# A minibinder on the helical surface of a phage tail assembly protein

The surface covered by the binder was largely helical, with methionines and other nonpolar side chains lying among serine, threonine and charged residues. It belonged to a phage tail assembly protein from a Gammaproteobacteria bacterium.

Target sequence: MENEVNILAEEKPKSIKLADGKEYKLPPIDMTTLANIEKTMGFGLGKLGTKIENETMSTMRSLIYALLKEEQPGLDIDKVGHLITLKEMSAIAETISEIMAVAS

Starting sequence of the 85-residue binder: DEEEEEMEEILEEAKEELEEVEEEGAGSPLERGLIGFTLNLLIFLYKHYKESDDEEEKELVFEVFEEIKKLIKKQIKKAKKSKKQ

Computed backbone of the complex, before any changes:
């Protein structure tokens, strides 16, 4: 009998540990996720480069909020701001880099 | 301060490389915006380093700066491989 359990290893969970020590699951970065980000941010991702360059910290917080709220629907943006400290900044920047690479 | 001087040199190099990317028309607008974003993070970390009186905080800031430096180098390399259109 083959193990027909679809291996959740293909799930390749993308997660990010934030300042509270918890792992937050990230959705796959596909067109549905990008569309949800656009809806949450209130602007099309064609403007993301300009926004993130000009309003770097607030745009970074909003983008991470938009990404996380799909798996954590009760999460608010002020809490996201408290979860990003200096320790998390490198992982956050890498995540944003991946989002923008898919969006390009 | 050797770390401060290193950060200044890295920032100047990154600014010059972004200018080159823009002048060559390399990379998409999103790729250029991403480099600009990452450069802004480096600038923020540099200012935080200079303004901090806490040696443990300065050490953490420098470590994070070095990690983000690696990220911006990858972003610039990728943008330069992208064809102008």

The binder's second helix laid Leu30, Leu34, Phe37, Leu41, Phe44 and Leu45 against the target, while its Asn40 formed hydrogen bonds to target Thr56 and the backbone of Glu53. Its third helix ran along the target from Leu86 to Ser97.

Each design was made from, and compared with, the best one so far, called the baseline. All structures and binding effects were computed, and none was tested by experiment.

## Around target Leu86, Met57 and Met89

With Glu57→Val in its third helix, the binder was predicted to engage the target less well. Either side chain only grazed target Leu86, so valine removed a charge without gaining a real hydrophobic contact. Binder Leu41 also lost touch with target Met60, and the substitution was dropped.

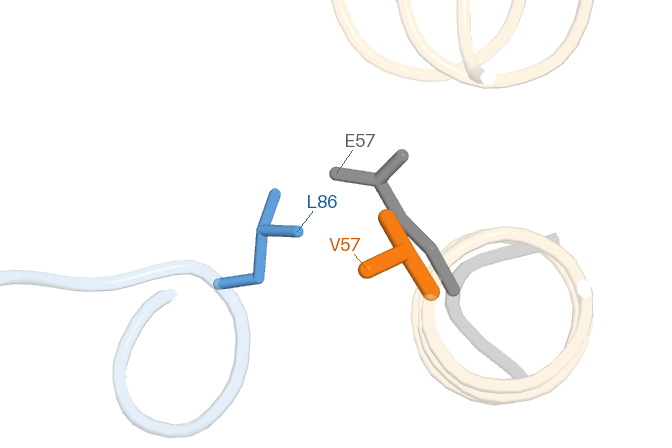
Glu57→Val beside target Leu86, with the old side chain in gray, the new one in orange and the target in blue. Each close-up shows one of several predicted models, with close polar atoms joined by dashes; the text goes by what most predictions agree on, which may be fewer bonds.

The verdict on Leu30→Val together with Phe44→Met, both in the second helix, was likely worse binding. Valine kept target Ser104 but exchanged Ala103 for Met100. Methionine retained the ring's partners, target Met57 and Met89, yet binder Leu41 lost the former and binder Leu45 the latter. The pair was discarded, with neither substitution separately to blame.

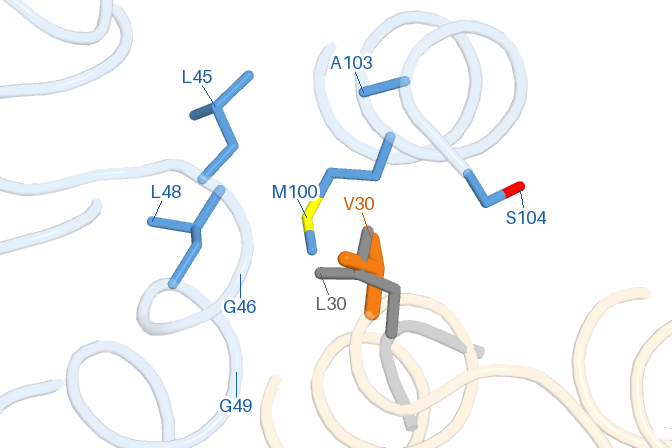
Leu30→Val near target Leu45, Gly49, Met100, Ala103 and Ser104.

Predicted binding under Leu41→Tyr was greatly impaired. Leucine had rested against target Met57 and Met60 in the middle of the interface. A larger ring with a polar tip may fit poorly there, but the model gave no reliable placement against which to check that idea.

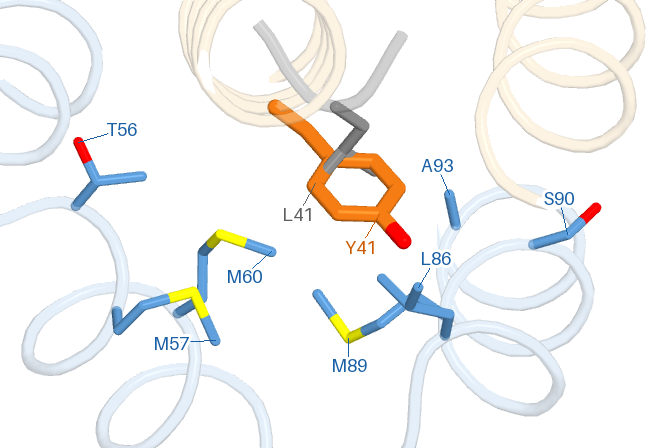
Leu41→Tyr among target Thr56, Met57, Met60 and Met89.

When the binder took on Leu41→Pro, its engagement was likewise expected to fall sharply, and its placement was again uncertain. Proline lacks both leucine's reach toward the target methionines and the backbone amide hydrogen that supports a helix, and either loss could have mattered. Leu41 stayed.

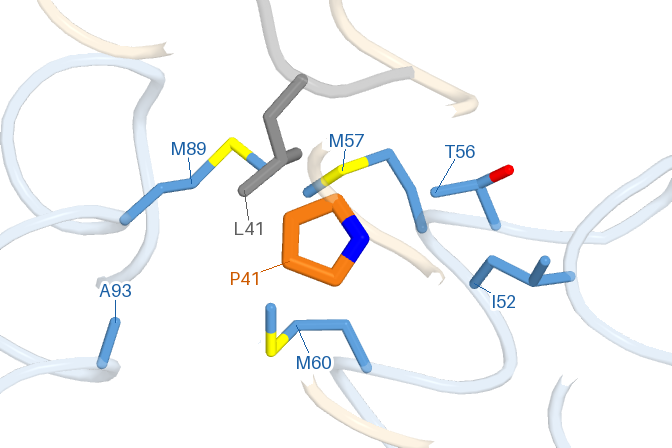
Leu41→Pro with target Ile52, Thr56, Met57 and Met60.

For Phe44→Leu, the forecast was worse binding. Leucine still met target Met57 but no longer reached Met89. Binder Leu41 lost target Met57 and Met60, and binder Leu45 lost target Met89, so the cost may have come from disturbed neighbors more than from the missing ring. The starting design remained the baseline.

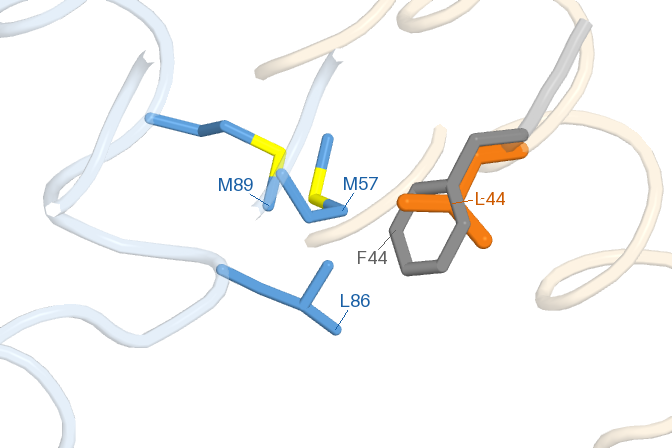
Phe44→Leu facing target Met57, Leu86 and Met89.

## Along the target from Gly49 to Met60

Modelled binding under Gly33→Ser, in the second helix, was improved. Glycine had only brushed target Gly49 and Ile52, whereas serine settled against Gly49 and Glu53. A target glycine lets a neighboring helix come close, and a small polar side chain plausibly filled the remaining gap. This design became the baseline.

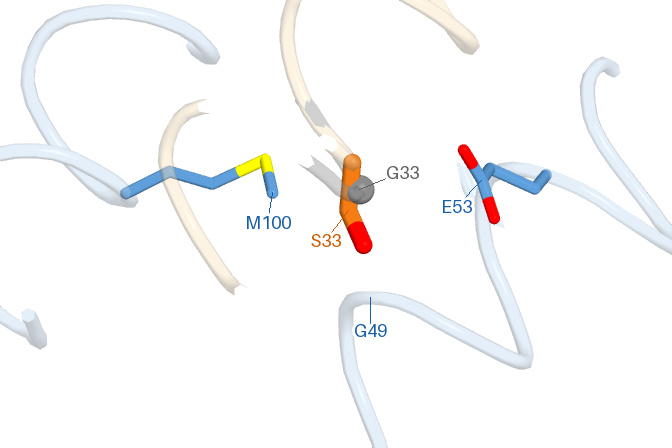
Gly33→Ser with target Gly49, Glu53 and Met100.

Given Ser33→Leu, the binder was predicted to engage far less well. Leucine left target Gly49 and Glu53 for Met100. Binder Phe37 lost target Thr56 and Met60, and binder Asn40 lost its hydrogen bond to the target backbone. Binder Asn40 and Phe44 picked up target Ile52 and Thr56, respectively, suggesting that the added bulk had shifted the helix. Serine was kept.

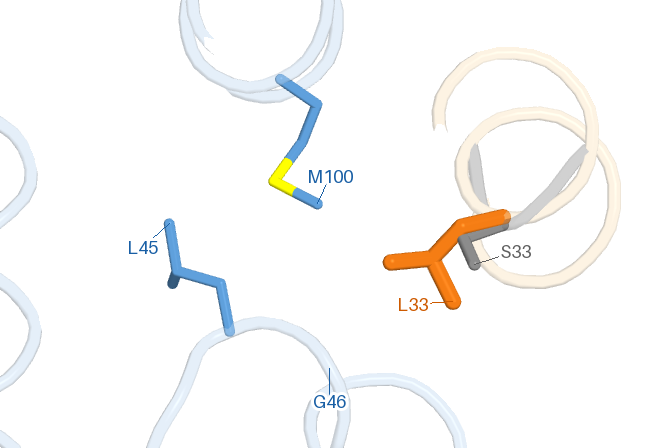
Ser33→Leu near target Leu45, Gly46 and Met100, with the old binder superimposed on the new pose.

Ser33→Met, in short, meant likely much worse binding. Methionine reached target Leu48 in place of serine's partners. The backbone hydrogen bond from binder Asn40 vanished again, while binder Leu30 lost target Ala103 and Phe37 lost target Thr56. Despite new contacts at binder Asn40 and Phe44, even a flexible chain seemed too large here, and it was rejected.

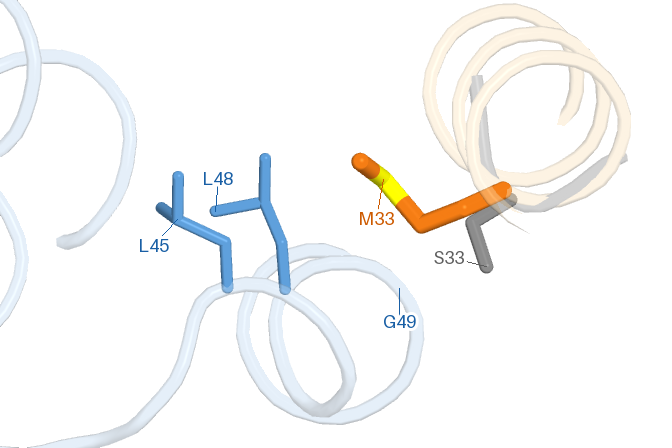
Ser33→Met near target Leu45, Leu48 and Gly49, with the old binder overlaid on the new pose.

Computed binding under Leu41→Ile was severely impaired. In this baseline leucine touched target Met57, Met60 and Met89, while isoleucine only skimmed the surface. Binder Ser33 lost target Glu53, Leu45 lost target Met89, and Glu67 lost its hydrogen bond to target Ser90. Isoleucine has leucine's size but branches nearer the backbone, so shape appeared to matter as well as hydrophobicity. The baseline stood.

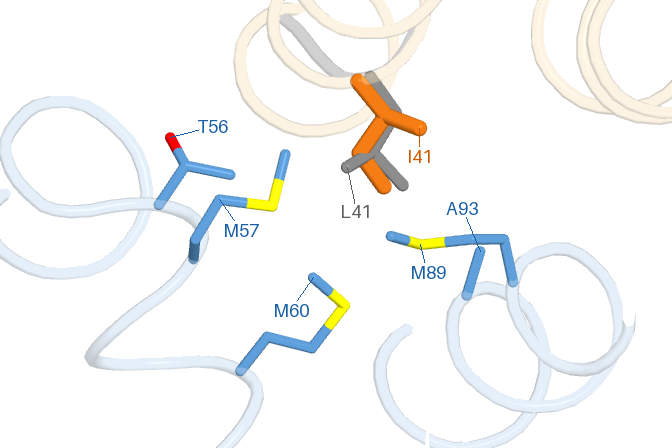
Leu41→Ile among target Thr56, Met57, Met60, Met89 and Ala93.

With Phe37→Leu, the binder's engagement was expected to be much weaker. The ring had spanned target Ile52, Thr56, Met60, Ala93 and Ile96, whereas leucine made only glancing contacts. Binder Leu34 gained target Ile96, but binder Ser33 lost its partners and Asn40 its bond to the target backbone. The broad ring probably helped seat this stretch of helix, and it was retained.

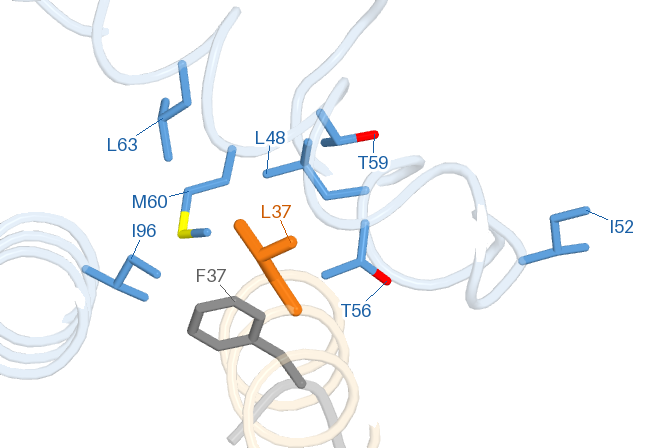
Phe37→Leu amid target Leu48, Ile52, Thr56, Met60, Leu63 and Ile96.

The outlook for Ser28→Thr, in a binder loop, combined with Leu41→Met was likely far worse binding. Threonine grazed target Ser104, where serine had made no lasting contact. Methionine kept target Met60 and Met89 but traded Met57 for Ala93, and binder Ser33 came away from target Gly49 and Glu53. The individual effects could not be separated, and neither substitution was kept.

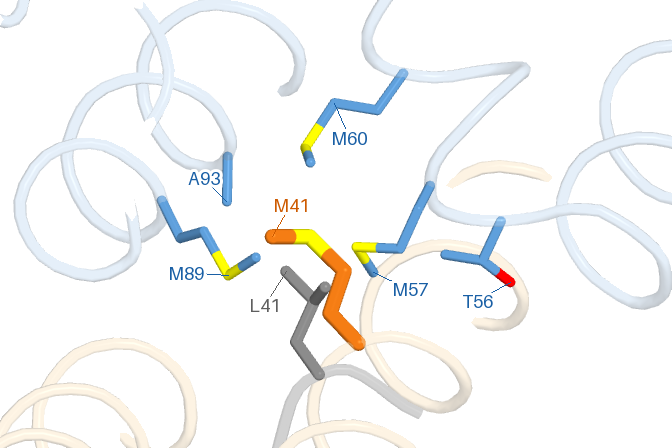
Leu41→Met with target Met57, Met60, Met89 and Ala93.

## Target Ser90, Glu53 and their neighbors

Predicted binding under Glu67→Leu, in the third helix, was impaired. Leucine still lay against target Ser90 but could not accept a hydrogen bond from it as glutamate had. A contact gained between binder Val61 and target Leu86 apparently did not compensate, and glutamate stayed.

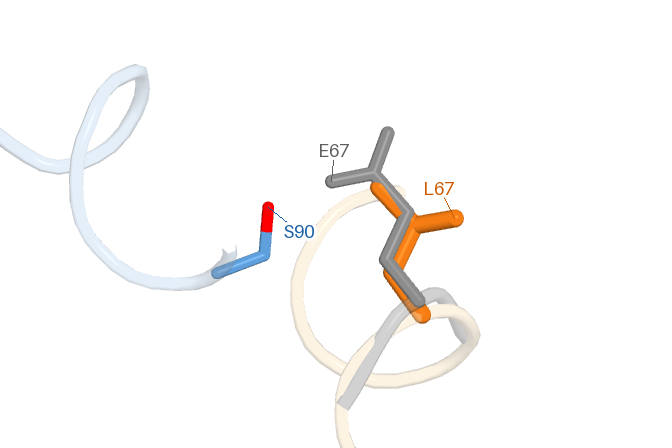
Glu67→Leu beside target Ser90.

When the binder took on both Gly36→Lys and Phe37→Leu, its engagement was predicted to weaken. Lysine formed a salt bridge with target Glu53, which glycine had scarcely reached. Leu37 held only target Ile52 and Met60, and the binder again lost its Ser33 contacts and Asn40's bond to the target backbone. The setback was smaller than with Phe37→Leu alone, suggesting that lysine offset some of the damage, but the pair was not adopted.

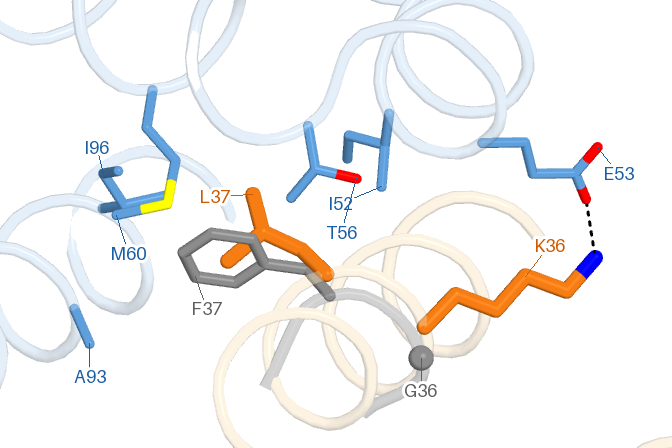
Gly36→Lys and Phe37→Leu with target Ile52, Glu53, Thr56 and Met60.

Ser33→His with Leu45→Phe came down to likely much worse binding. Histidine kept target Gly49 and hydrogen-bonded to Glu53, while phenylalanine added target Leu86 to leucine's contact with Met89. However, binder Asn40 lost its hydrogen bond and packing with target Thr56, and binder Leu41 lost target Met57. Either larger residue may have gained its contacts at the expense of the helix between them, and both were dropped.

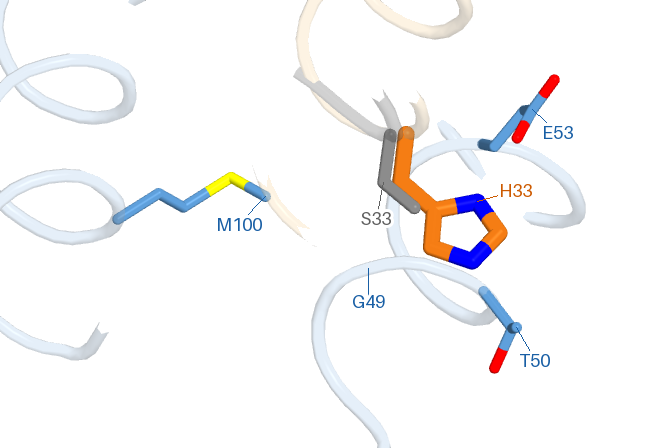
Ser33→His near target Gly49, Thr50, Glu53 and Met100.

## Target methionines and the helix around Ala93

Modelled binding under Phe44→Met alone was impaired. Methionine kept target Met57 but lost Met89, and although binder Val61 gained target Leu86, binder Leu41 lost target Met57. As with leucine at position 44, the disturbance of Leu41 offered a possible explanation. The baseline was unchanged.

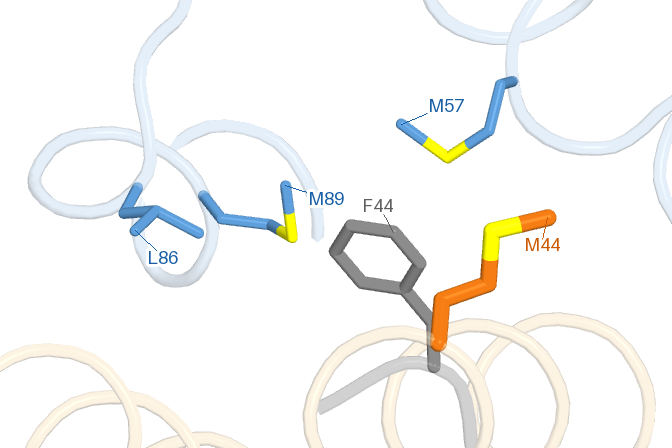
Phe44→Met facing target Met57, Leu86 and Met89.

With Leu30→Met, the binder's engagement was expected to be enhanced. Methionine kept target Met100 and Ser104 and gave up Ala103, while binder Ser33 gained a hydrogen bond to target Glu53. The unbranched chain may have let this end of the helix settle more favorably. Met30 joined Ser33 in the baseline.

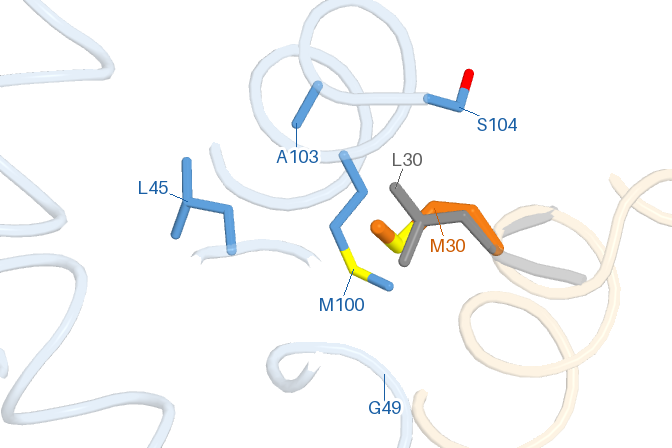
Leu30→Met near target Gly49, Met100, Ala103 and Ser104.

The verdict on Thr38→Leu in the second helix with Leu71→Gln in the third was likely better binding. Leu38 lightly touched target Ala93 and Ser97, where threonine had had no consistent partner. Leu71 had rested on target Ala93 and Glu94; glutamine kept Glu94 and hydrogen-bonded to the side chain and backbone of target Ser90. Binder Ile68 lost target Met89. An amide plausibly suited this polar patch, though neither substitution was tested alone. Both entered the baseline.

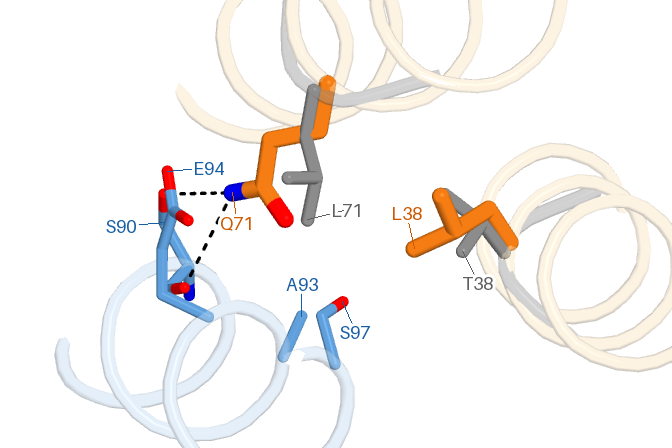
Thr38→Leu and Leu71→Gln with target Ser90, Ala93, Glu94 and Ser97.

Predicted binding under Phe44→Ser was roughly preserved. Serine only brushed target Met57, and neither it nor binder Leu45 held target Met89, losses that did not explain the neutral result. Unlike leucine or methionine on earlier baselines, however, serine left binder Leu41's contacts intact, which may have mattered more than the ring. Phe44 was kept.

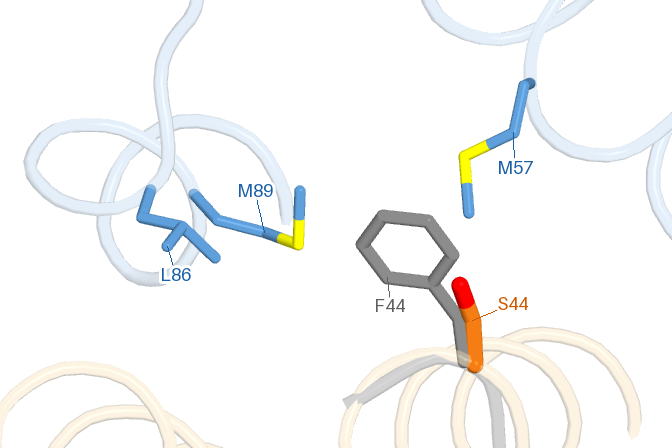
Phe44→Ser facing target Met57, Leu86 and Met89.

## The interface as a whole

The best design carried Leu30→Met, Gly33→Ser, Thr38→Leu and Leu71→Gln. It was predicted to bind far better than the starting design, and its interface was modelled with confidence.

Final sequence: DEEEEEMEEILEEAKEELEEVEEEGAGSPMERSLIGFLLNLLIFLYKHYKESDDEEEKELVFEVFEEIKKQIKKQIKKAKKSKKQ

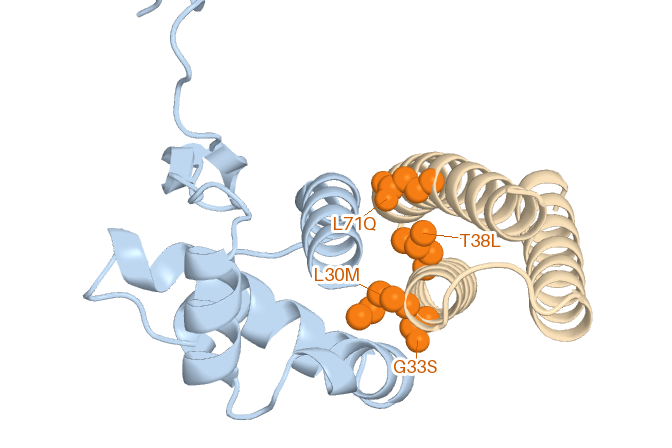
The whole final complex, with the target in pale blue, the binder in pale orange and the side chains that differ from the start as orange spheres.

The predictions favored a hydrophobic center of precise shape: binder Phe37 spread across target Ile52, Thr56, Met60, Ala93 and Ile96, and binder Leu41 against target Met57 and Met60. Toward one end, they favored a small serine at binder position 33, opposite target Gly49 and Glu53, and a flexible methionine at 30, which shared target Met100 with binder Leu34. The preferred designs also met polar groups with hydrogen-bonding partners: binder Asn40 for target Thr56 and the Glu53 backbone, and binder Glu67 and Gln71 for target Ser90, with Gln71 supported only in combination with Leu38.

The predictions argued against bulk at binder position 33, shrinking Phe37 to leucine, every tested replacement of Leu41, and the nonpolar replacements of Glu57 and Glu67. Position 44 accepted phenylalanine or serine but fared worse with leucine or methionine. New local contacts generally brought no predicted benefit when they loosened the binder's hold through Phe37, Asn40 or Leu41.